The starting design is a helical minibinder of 73 residues, set against a PTS sugar transporter protein from Bacillota, or possibly one domain of it.

Target sequence: MNDLITKEMILLDLDVNTKGEVIEKLAQVLQVHDRLHDFGGFIDQVHKREETFPTSLGYNFAIPHGKCNAVKTAALAFARLNKEVQWSDEEKAKYVFLIAVSEQEAGDTHLKILAQLSRSIMREEFREKLEASTSVHDIINLLSFQTQ

Starting binder sequence: MSLREQSKELLKQVKSGKVSAKKGIKKQKKYMKEAGFSDSQIDEMLKGVDLNKDNPAQLVVLQVMIIYFLDNQ

This is the structural model for those sequences.
Amino acid sequence: MNDLITKEMILLDLDVNTKGEVIEKLAQVLQVHDRLHDFGGFIDQVHKREETFPTSLGYNFAIPHGKCNAVKTAALAFARLNKEVQWSDEEKAKYVFLIAVSEQEAGDTHLKILAQLSRSIMREEFREKLEASTSVHDIINLLSFQTQ
Amino acid sequence: MSLREQSKELLKQVKSGKVSAKKGIKKQKKYMKEAGFSDSQIDEMLKGVDLNKDNPAQLVVLQVMIIYFLDNQ
Repeated sequence: MNDLITKEMILLDLDVNTKGEVIEKLAQVLQVHDRLHDFGGFIDQVHKREETFPTSLGYNFAIPHGKCNAVKTAALAFARLNKEVQWSDEEKAKYVFLIAVSEQEAGDTHLKILAQLSRSIMREEFREKLEASTSVHDIINLLSFQTQ
Repeated sequence: MSLREQSKELLKQVKSGKVSAKKGIKKQKKYMKEAGFSDSQIDEMLKGVDLNKDNPAQLVVLQVMIIYFLDNQ
């Protein structure tokens, strides 16, 4: 059974200073949990995507992502940072969702994941619960993408 | 001008306040249609956007999904 996000893919109060460190830490979690064939290749693709159009959404949220052969199994990882980090020239991020999808994934599945996640992020109640959460268990309960 | 370039310019106009976010969403949909997106593709991408909220984040959400689609064709 392929769960997009498990409790092991959630990092609370992560202490990092840069966008690159955030992406690396989240990708390390995916690698440790057997979601990647090629750790470095995935990170390169995520950075190339960010260079095209940074994924900062406002509200201190970012959704870096990669669809490439370096991904073994689709996955979503989440970090809440201790402090904001610069994400683009004009935006910072404190809440980061890393989305990994293999080239083999079904056509519009990624778009559905992105749309559903973005809709949740735009809700003030969702953002407040993410900020207030004290445990990984609370975050998993808040993130119910498994049925979509 | 490409859809990517149109999108970047439109976001600048919305963030500066020259164009409202709601008007920005409307313009973005027009650009998508001109670039060959079907109505069903546009409707699917709009599911991530709260059309009742008039702030730039709504356009950013839509544009992130557009760029994702273009990069993964």

The binder's fourth helix lies along a largely hydrophobic target surface that includes Phe53, Leu57, Leu114 and Met122. Its third helix leans on target Leu111, and salt bridges join binder Lys15 to target Glu91 and binder Asp71 to target Arg49. All structures here, and all judgments of whether binding rises, falls or holds, are computed rather than measured.

The first trial is K47Q+G48S, in a binder loop where Lys47 makes a backbone hydrogen bond to target Arg119 and Gly48 only grazes the target. Binding is expected to stay level with the starting design, which remains the running best. The variant cannot be placed reliably, so no contacts explain the result.

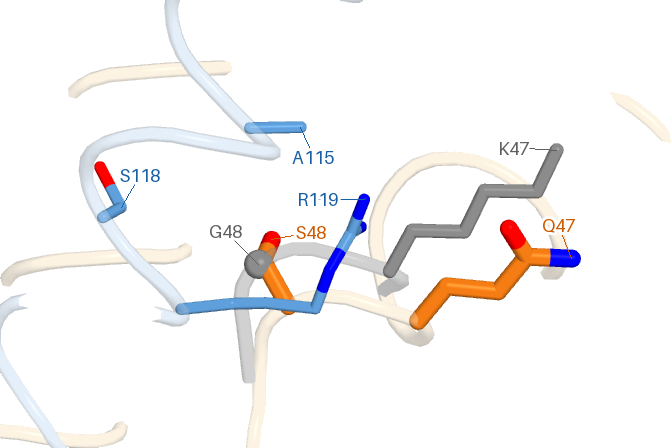
G48S and K47Q near target Ala115, Ser118 and Arg119, with old side chains gray, new ones orange and target residues blue. In every panel, a dashed line is a polar contact in that particular model; the discussion ignores those that don't recur across predictions.

E44Q+Y68K+D71P changes binder Glu44, which touches target Leu111; Tyr68, which sits against target His65, His110 and Leu114; and Asp71, the partner of target Arg49. Introduced into the running best, these replacements produce a predicted loss in binding. The new pose is uncertain, but losing an aromatic ring and putting proline in a helix could both contribute.

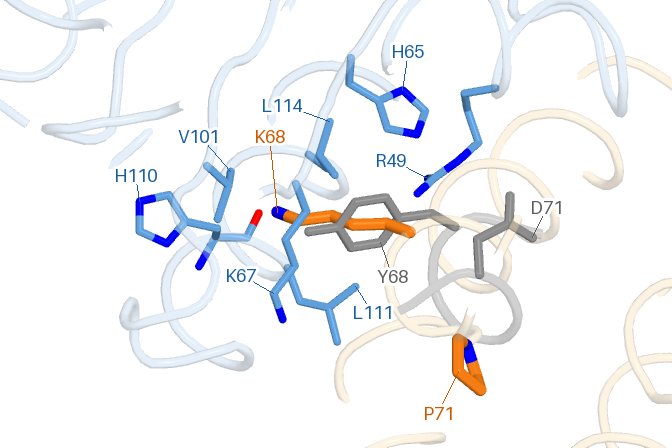
Y68K and D71P near target Arg49, His65, His110 and Leu114.

E44L+M65L+Y68M revisits binder Glu44 and Tyr68 along with Met65, which covers target Leu111, Leu114 and Ala115. The combination is predicted to be binding-neutral and is not kept. Binder Leu65 holds the same partners and Leu44 also reaches target Lys112. Binder Met68 gives up target His110, which now hydrogen-bonds to binder Asn72, so small gains and losses may cancel.

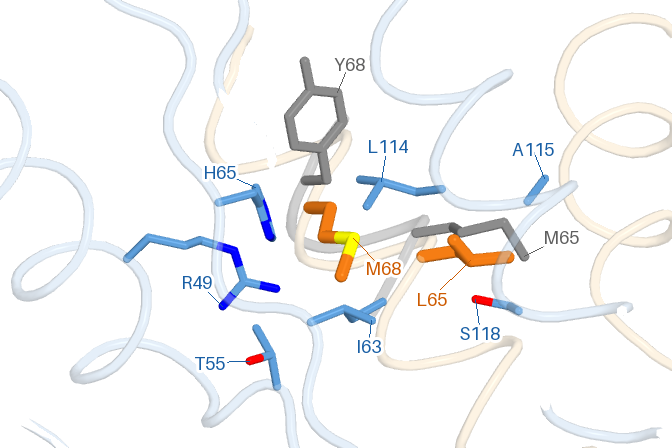
Y68M and M65L near target His65, Leu114 and Ala115.

K15L+M65W+N72Q replaces the binder lysine paired with target Glu91, the methionine on target Leu114 and the asparagine against target Lys67. The computed verdict is detrimental. No dependable pose emerges, though the missing charge pair and the bulk of tryptophan are plausible causes.

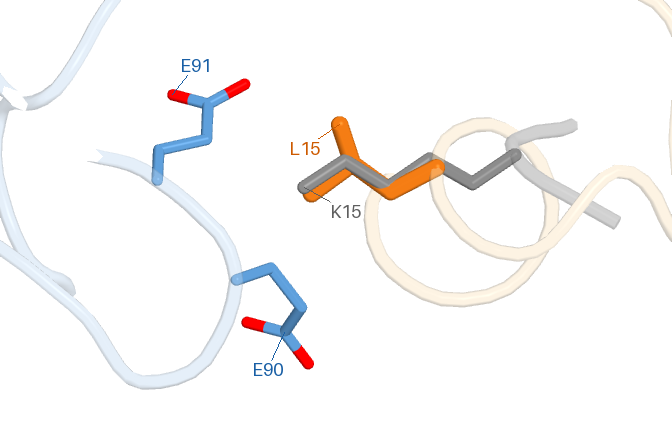
K15L near target Glu90 and Glu91.

N52K alters a binder loop residue with no lasting target contact. With this variant, binding is expected to decrease relative to the running best. Its placement is unresolved, and the contacts offer no explanation.

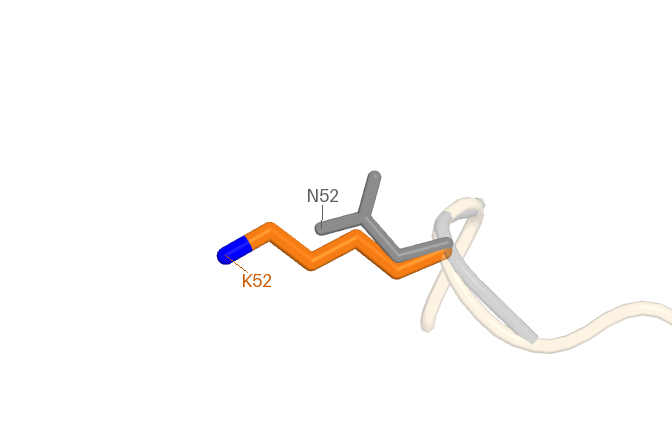
N52K laid onto the earlier design's pose, with no target residue near enough to draw.

E44L+V64D changes binder Glu44, beside target Leu111, and Val64, which nestles among target Thr55, Leu57 and Ile63. The pair produces a modelled loss in binding and no trustworthy pose. Burying a carboxylate is costly, and E44L has already appeared in a neutral variant, so suspicion falls on the aspartate, although it is not tested alone.

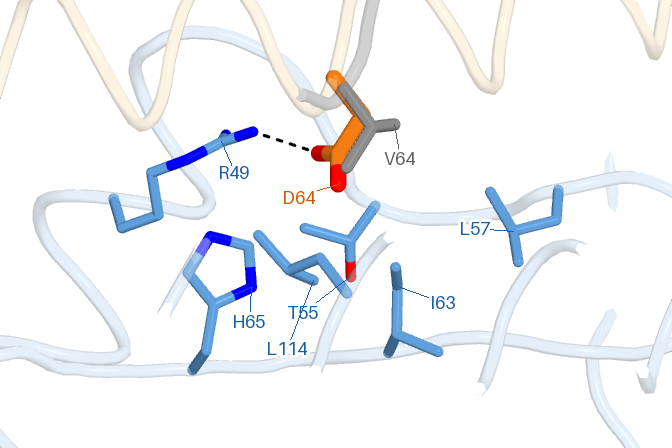
V64D near target Thr55, Leu57 and Ile63.

I67M+D71G acts near the end of the binder's fourth helix, where Ile67 touches target Arg49 and Phe53, and Asp71 pairs with that arginine. It is a predicted gain for binding and becomes the running best. Binder Met67 rests on target Phe53, while binder Tyr68 and Phe69 gain backbone hydrogen bonds to target Lys67. The helix end may settle differently, making up for the lost salt bridge and for Tyr68 leaving target His110.

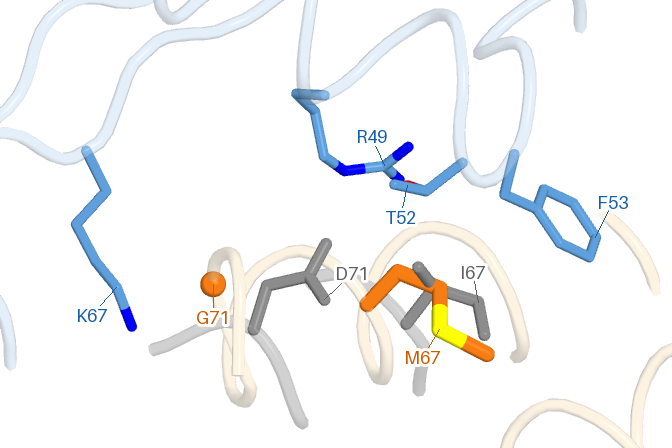
I67M and D71G near target Arg49, Phe53 and Lys67.

Q63F+F69D+G71Y replaces binder Gln63, which lies on target Phe53, together with Phe69 and Gly71, both beside target Lys67. The computed verdict is detrimental. Without a reliable pose, one can only suggest that two new rings and a charge disturb the fit of this helix.

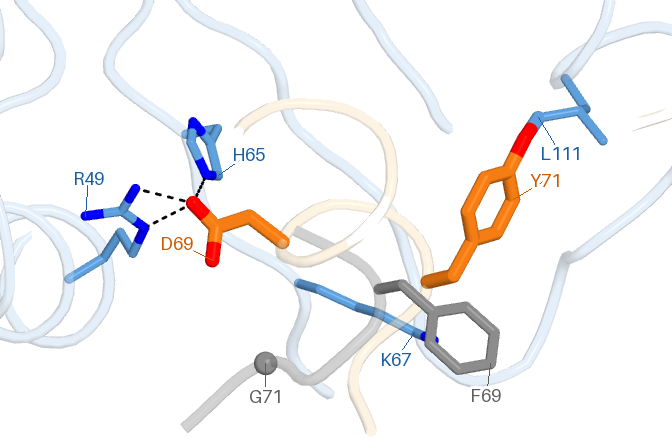
F69D and G71Y near target Arg49, His65 and Lys67.

M67Y puts a ring where the binder's methionine meets target Phe53. Binding is expected to fall below that of the running best. The tyrosine touches target Thr52 and Phe53, and binder Tyr68 regains target His110, but binder Gln58 loses target Met122. A rigid ring may fit here only by displacing the helix elsewhere.

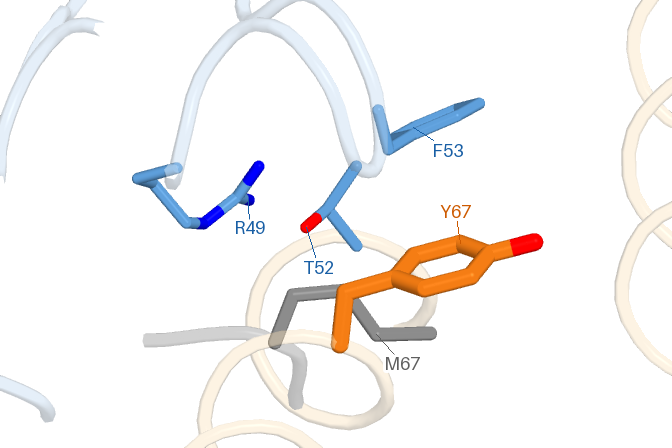
M67Y near target Arg49, Thr52 and Phe53.

E44K+V61A changes binder Glu44, now against target Leu111 and Lys112, and Val61, against target Leu57, Ser118 and Met122. In the running best, the pair produces a predicted loss in binding. The pose is uncertain, but alanine may leave a gap, and the new lysine may be repelled by target Lys112.

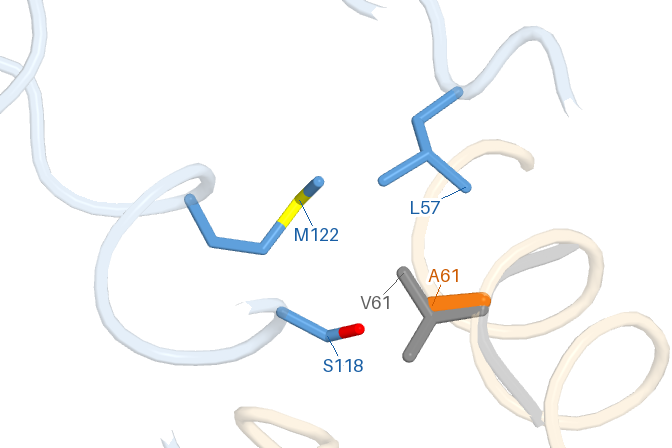
V61A laid onto the earlier design's pose, near target Leu57, Ser118 and Met122.

R4K+K53F+V64L involves binder Arg4, which has no stable target contact; Lys53, which brushes target Met122; and Val64, set among target Phe53, Thr55, Leu57 and Ile63. The trio is a modelled loss for binding, with no clear placement. Leucine may crowd the valine's site, though the other replacements could equally be responsible.

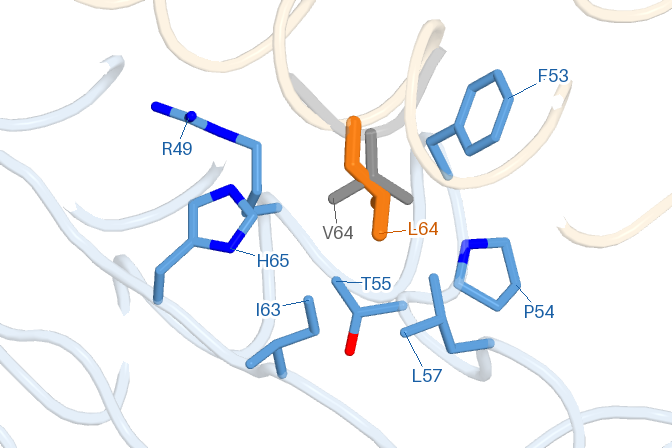
V64L near target Phe53, Thr55, Leu57 and Ile63.

Q63K gives a positive charge to the binder position where glutamine lies on target Phe53. The computed verdict is strongly beneficial, and the variant becomes the running best. Binder Lys63 lies along target Leu57 and forms a salt bridge with target Glu91. Lysine probably suits this spot because its hydrocarbon stem can cover the leucine while its tip reaches the acid.

The pose also shifts. Binder Leu11 meets target Phe53, binder Gln41 meets target Leu111, and binder Glu44 gains a backbone hydrogen bond to target Arg119, while binder Gln58, Val60 and Val64 give up some earlier packing. One replacement can thus change the surroundings of many positions.

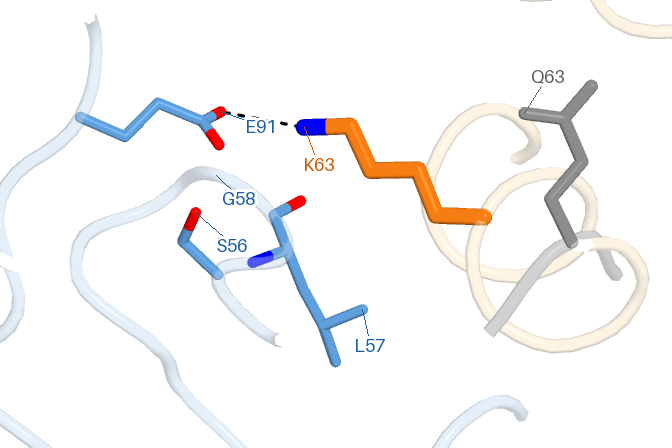
Q63K with the old binder laid onto the new pose, near target Ser56, Leu57, Gly58 and Glu91.

L70Q swaps a binder leucine resting on target Phe53 for a polar side chain. Binding is expected to stay level, and the running best stands. The glutamine makes no consistent target contact, which suggests that this leucine's packing adds little.

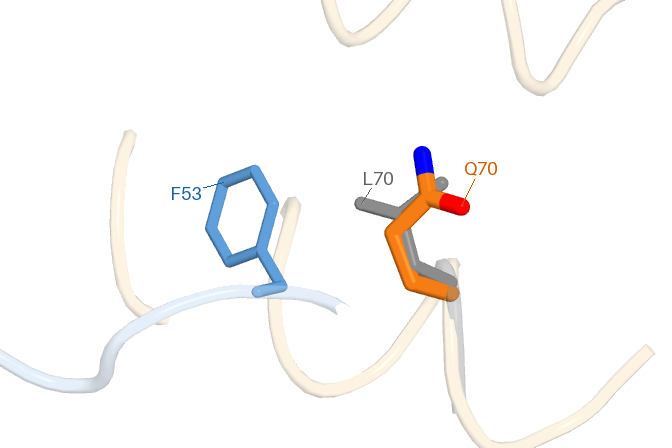
L70Q near target Phe53.

E44L+Q58M+L70I changes binder Glu44, which contacts target Leu111, Lys112 and Arg119; Gln58, which skims target Met122; and Leu70, on target Phe53. Together they produce no net change in predicted binding and are not carried forward. Binder Met58 settles on target Met122 and Ile70 keeps target Phe53. Binder Leu44 retains its packing, while the backbone hydrogen bond to target Arg119 passes to binder Lys47. These exchanges appear to balance.

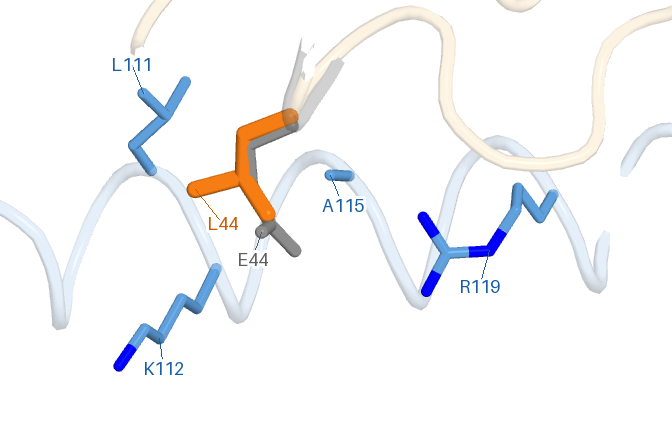
E44L near target Leu111, Lys112, Ala115 and Arg119.

E44I+N55I+A57V places branched side chains at that same binder glutamate, at Asn55, which lightly touches target Met122, and at Ala57, which sits against target Tyr59 and Met122. It is a large predicted loss for binding. Binder Ile44 reaches target Asp108 but loses the bond to target Arg119, Ile55 finds no steady partner, and Val57 loses target Tyr59. Position 57 may have little spare room, though this trial cannot separate the causes.

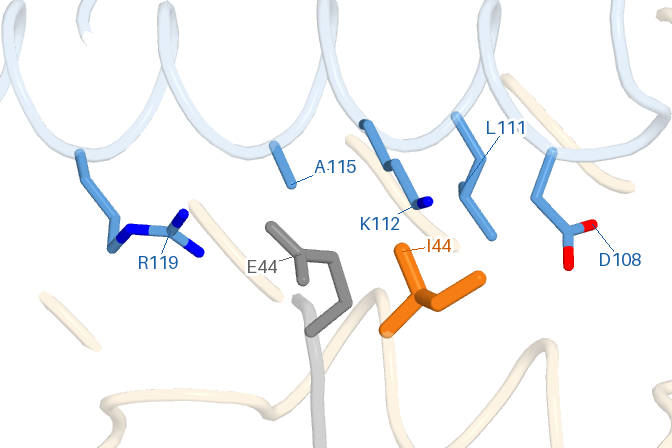
E44I near target Asp108, Leu111, Lys112 and Arg119.

E44R+V64R puts arginine at binder Glu44, beside target Lys112 and Arg119, and at Val64, now against target Leu57, Leu114 and Ser118. The computed verdict is strongly detrimental. Binder Arg64 hydrogen-bonds to target Ser118 and the backbone of Ala115, but leaves target Leu57 and comes close to target Arg119. Binder Arg44 lies against target Lys112. Repulsion between positive charges probably outweighs the new hydrogen bonds.

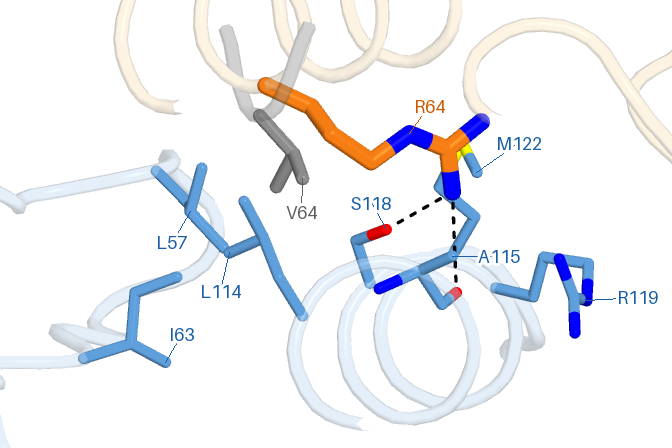
V64R near target Leu57, Leu114, Ala115, Ser118 and Arg119.

E44Y+M45V+A57L changes binder Glu44 and Met45, both on target Leu111, and Ala57, on target Tyr59 and Met122. Binding is expected to decrease relative to the running best. All three positions keep their partners, and the tyrosine adds target Ala115, so the contacts do not account for the decline.

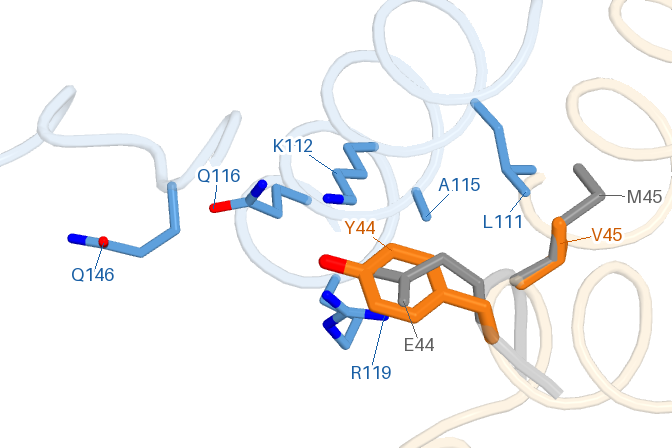
E44Y and M45V near target Leu111, Lys112, Ala115 and Arg119.

M45L+M67I+G71D replaces binder Met45, on target Leu111; Met67, which contacts target Arg49, Phe53, Thr55, Leu57 and Ile63; and Gly71, which has a backbone hydrogen bond to target Lys67. The set produces a predicted gain in binding and becomes the running best. Binder Leu45 spans target Leu111 and Ala115, and Ile67 holds target Phe53, Thr55 and Ile63. Binder Asp71 keeps the backbone bond and adds a salt bridge to target Arg49, a hydrogen bond to target His65 and packing against target His110.

Positions 67 and 71 are back to their starting residues. The shifted pose may suit them better, although their effect cannot be separated from that of M45L.

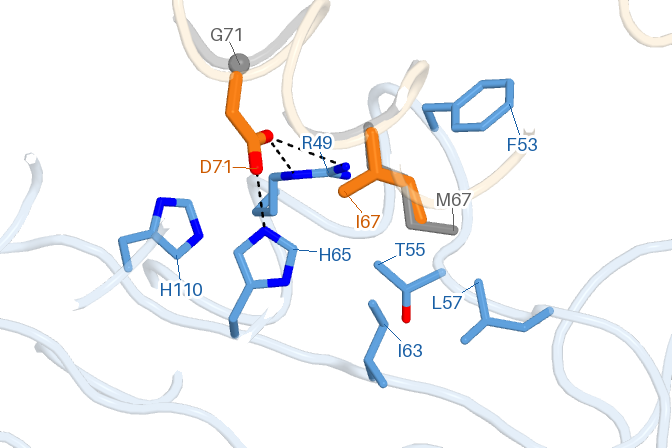
M67I and G71D near target Arg49, Phe53, Ile63, His65 and His110.

This variant is the best design overall. It differs from the start only by M45L+Q63K, yet it is predicted to bind far better, and its interface is modelled with confidence.

Final binder sequence: MSLREQSKELLKQVKSGKVSAKKGIKKQKKYMKEAGFSDSQIDELLKGVDLNKDNPAQLVVLKVMIIYFLDNQ

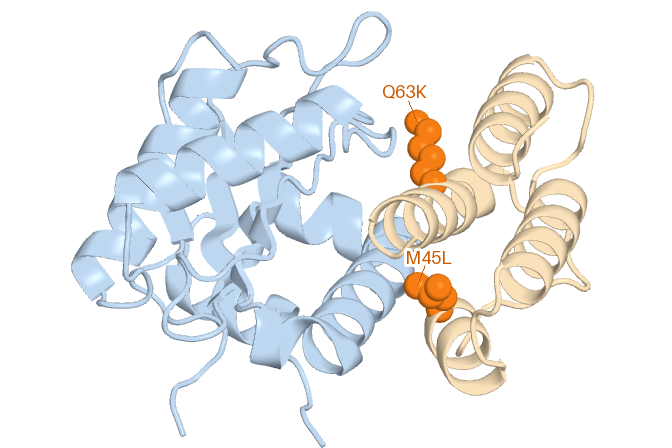
The whole final complex, with the target pale blue, the binder pale orange and side chains that differ from the start as orange spheres.

Against this target, the predictions favor a compact hydrophobic face bordered by matched charges. The clearest preference is lysine at binder position 63, covering target Leu57 and pairing with Glu91. In the resulting pose, they also appear to favor aspartate at 71, facing target Arg49, His65 and Lys67. Modest aliphatic side chains carry much of the packing: binder Ala57 on target Tyr59 and Met122, Val64 on target Leu57 and Leu114, Ile67 on target Phe53, and Leu45 on target Leu111 and Ala115. Binder Tyr68 covers target Leu111 and Leu114, and Glu44 forms a salt bridge with target Arg119, although variants with leucine at 44 can hold level. Position 70 tolerates a polar residue.

The predictions disfavor tyrosine at binder position 67 and lysine at 52. With less certainty, because the evidence comes from combined replacements, they also argue against charge or extra bulk at 64, larger side chains at 57, a smaller one at 61, and positive charge at 44, next to target Lys112 and Arg119.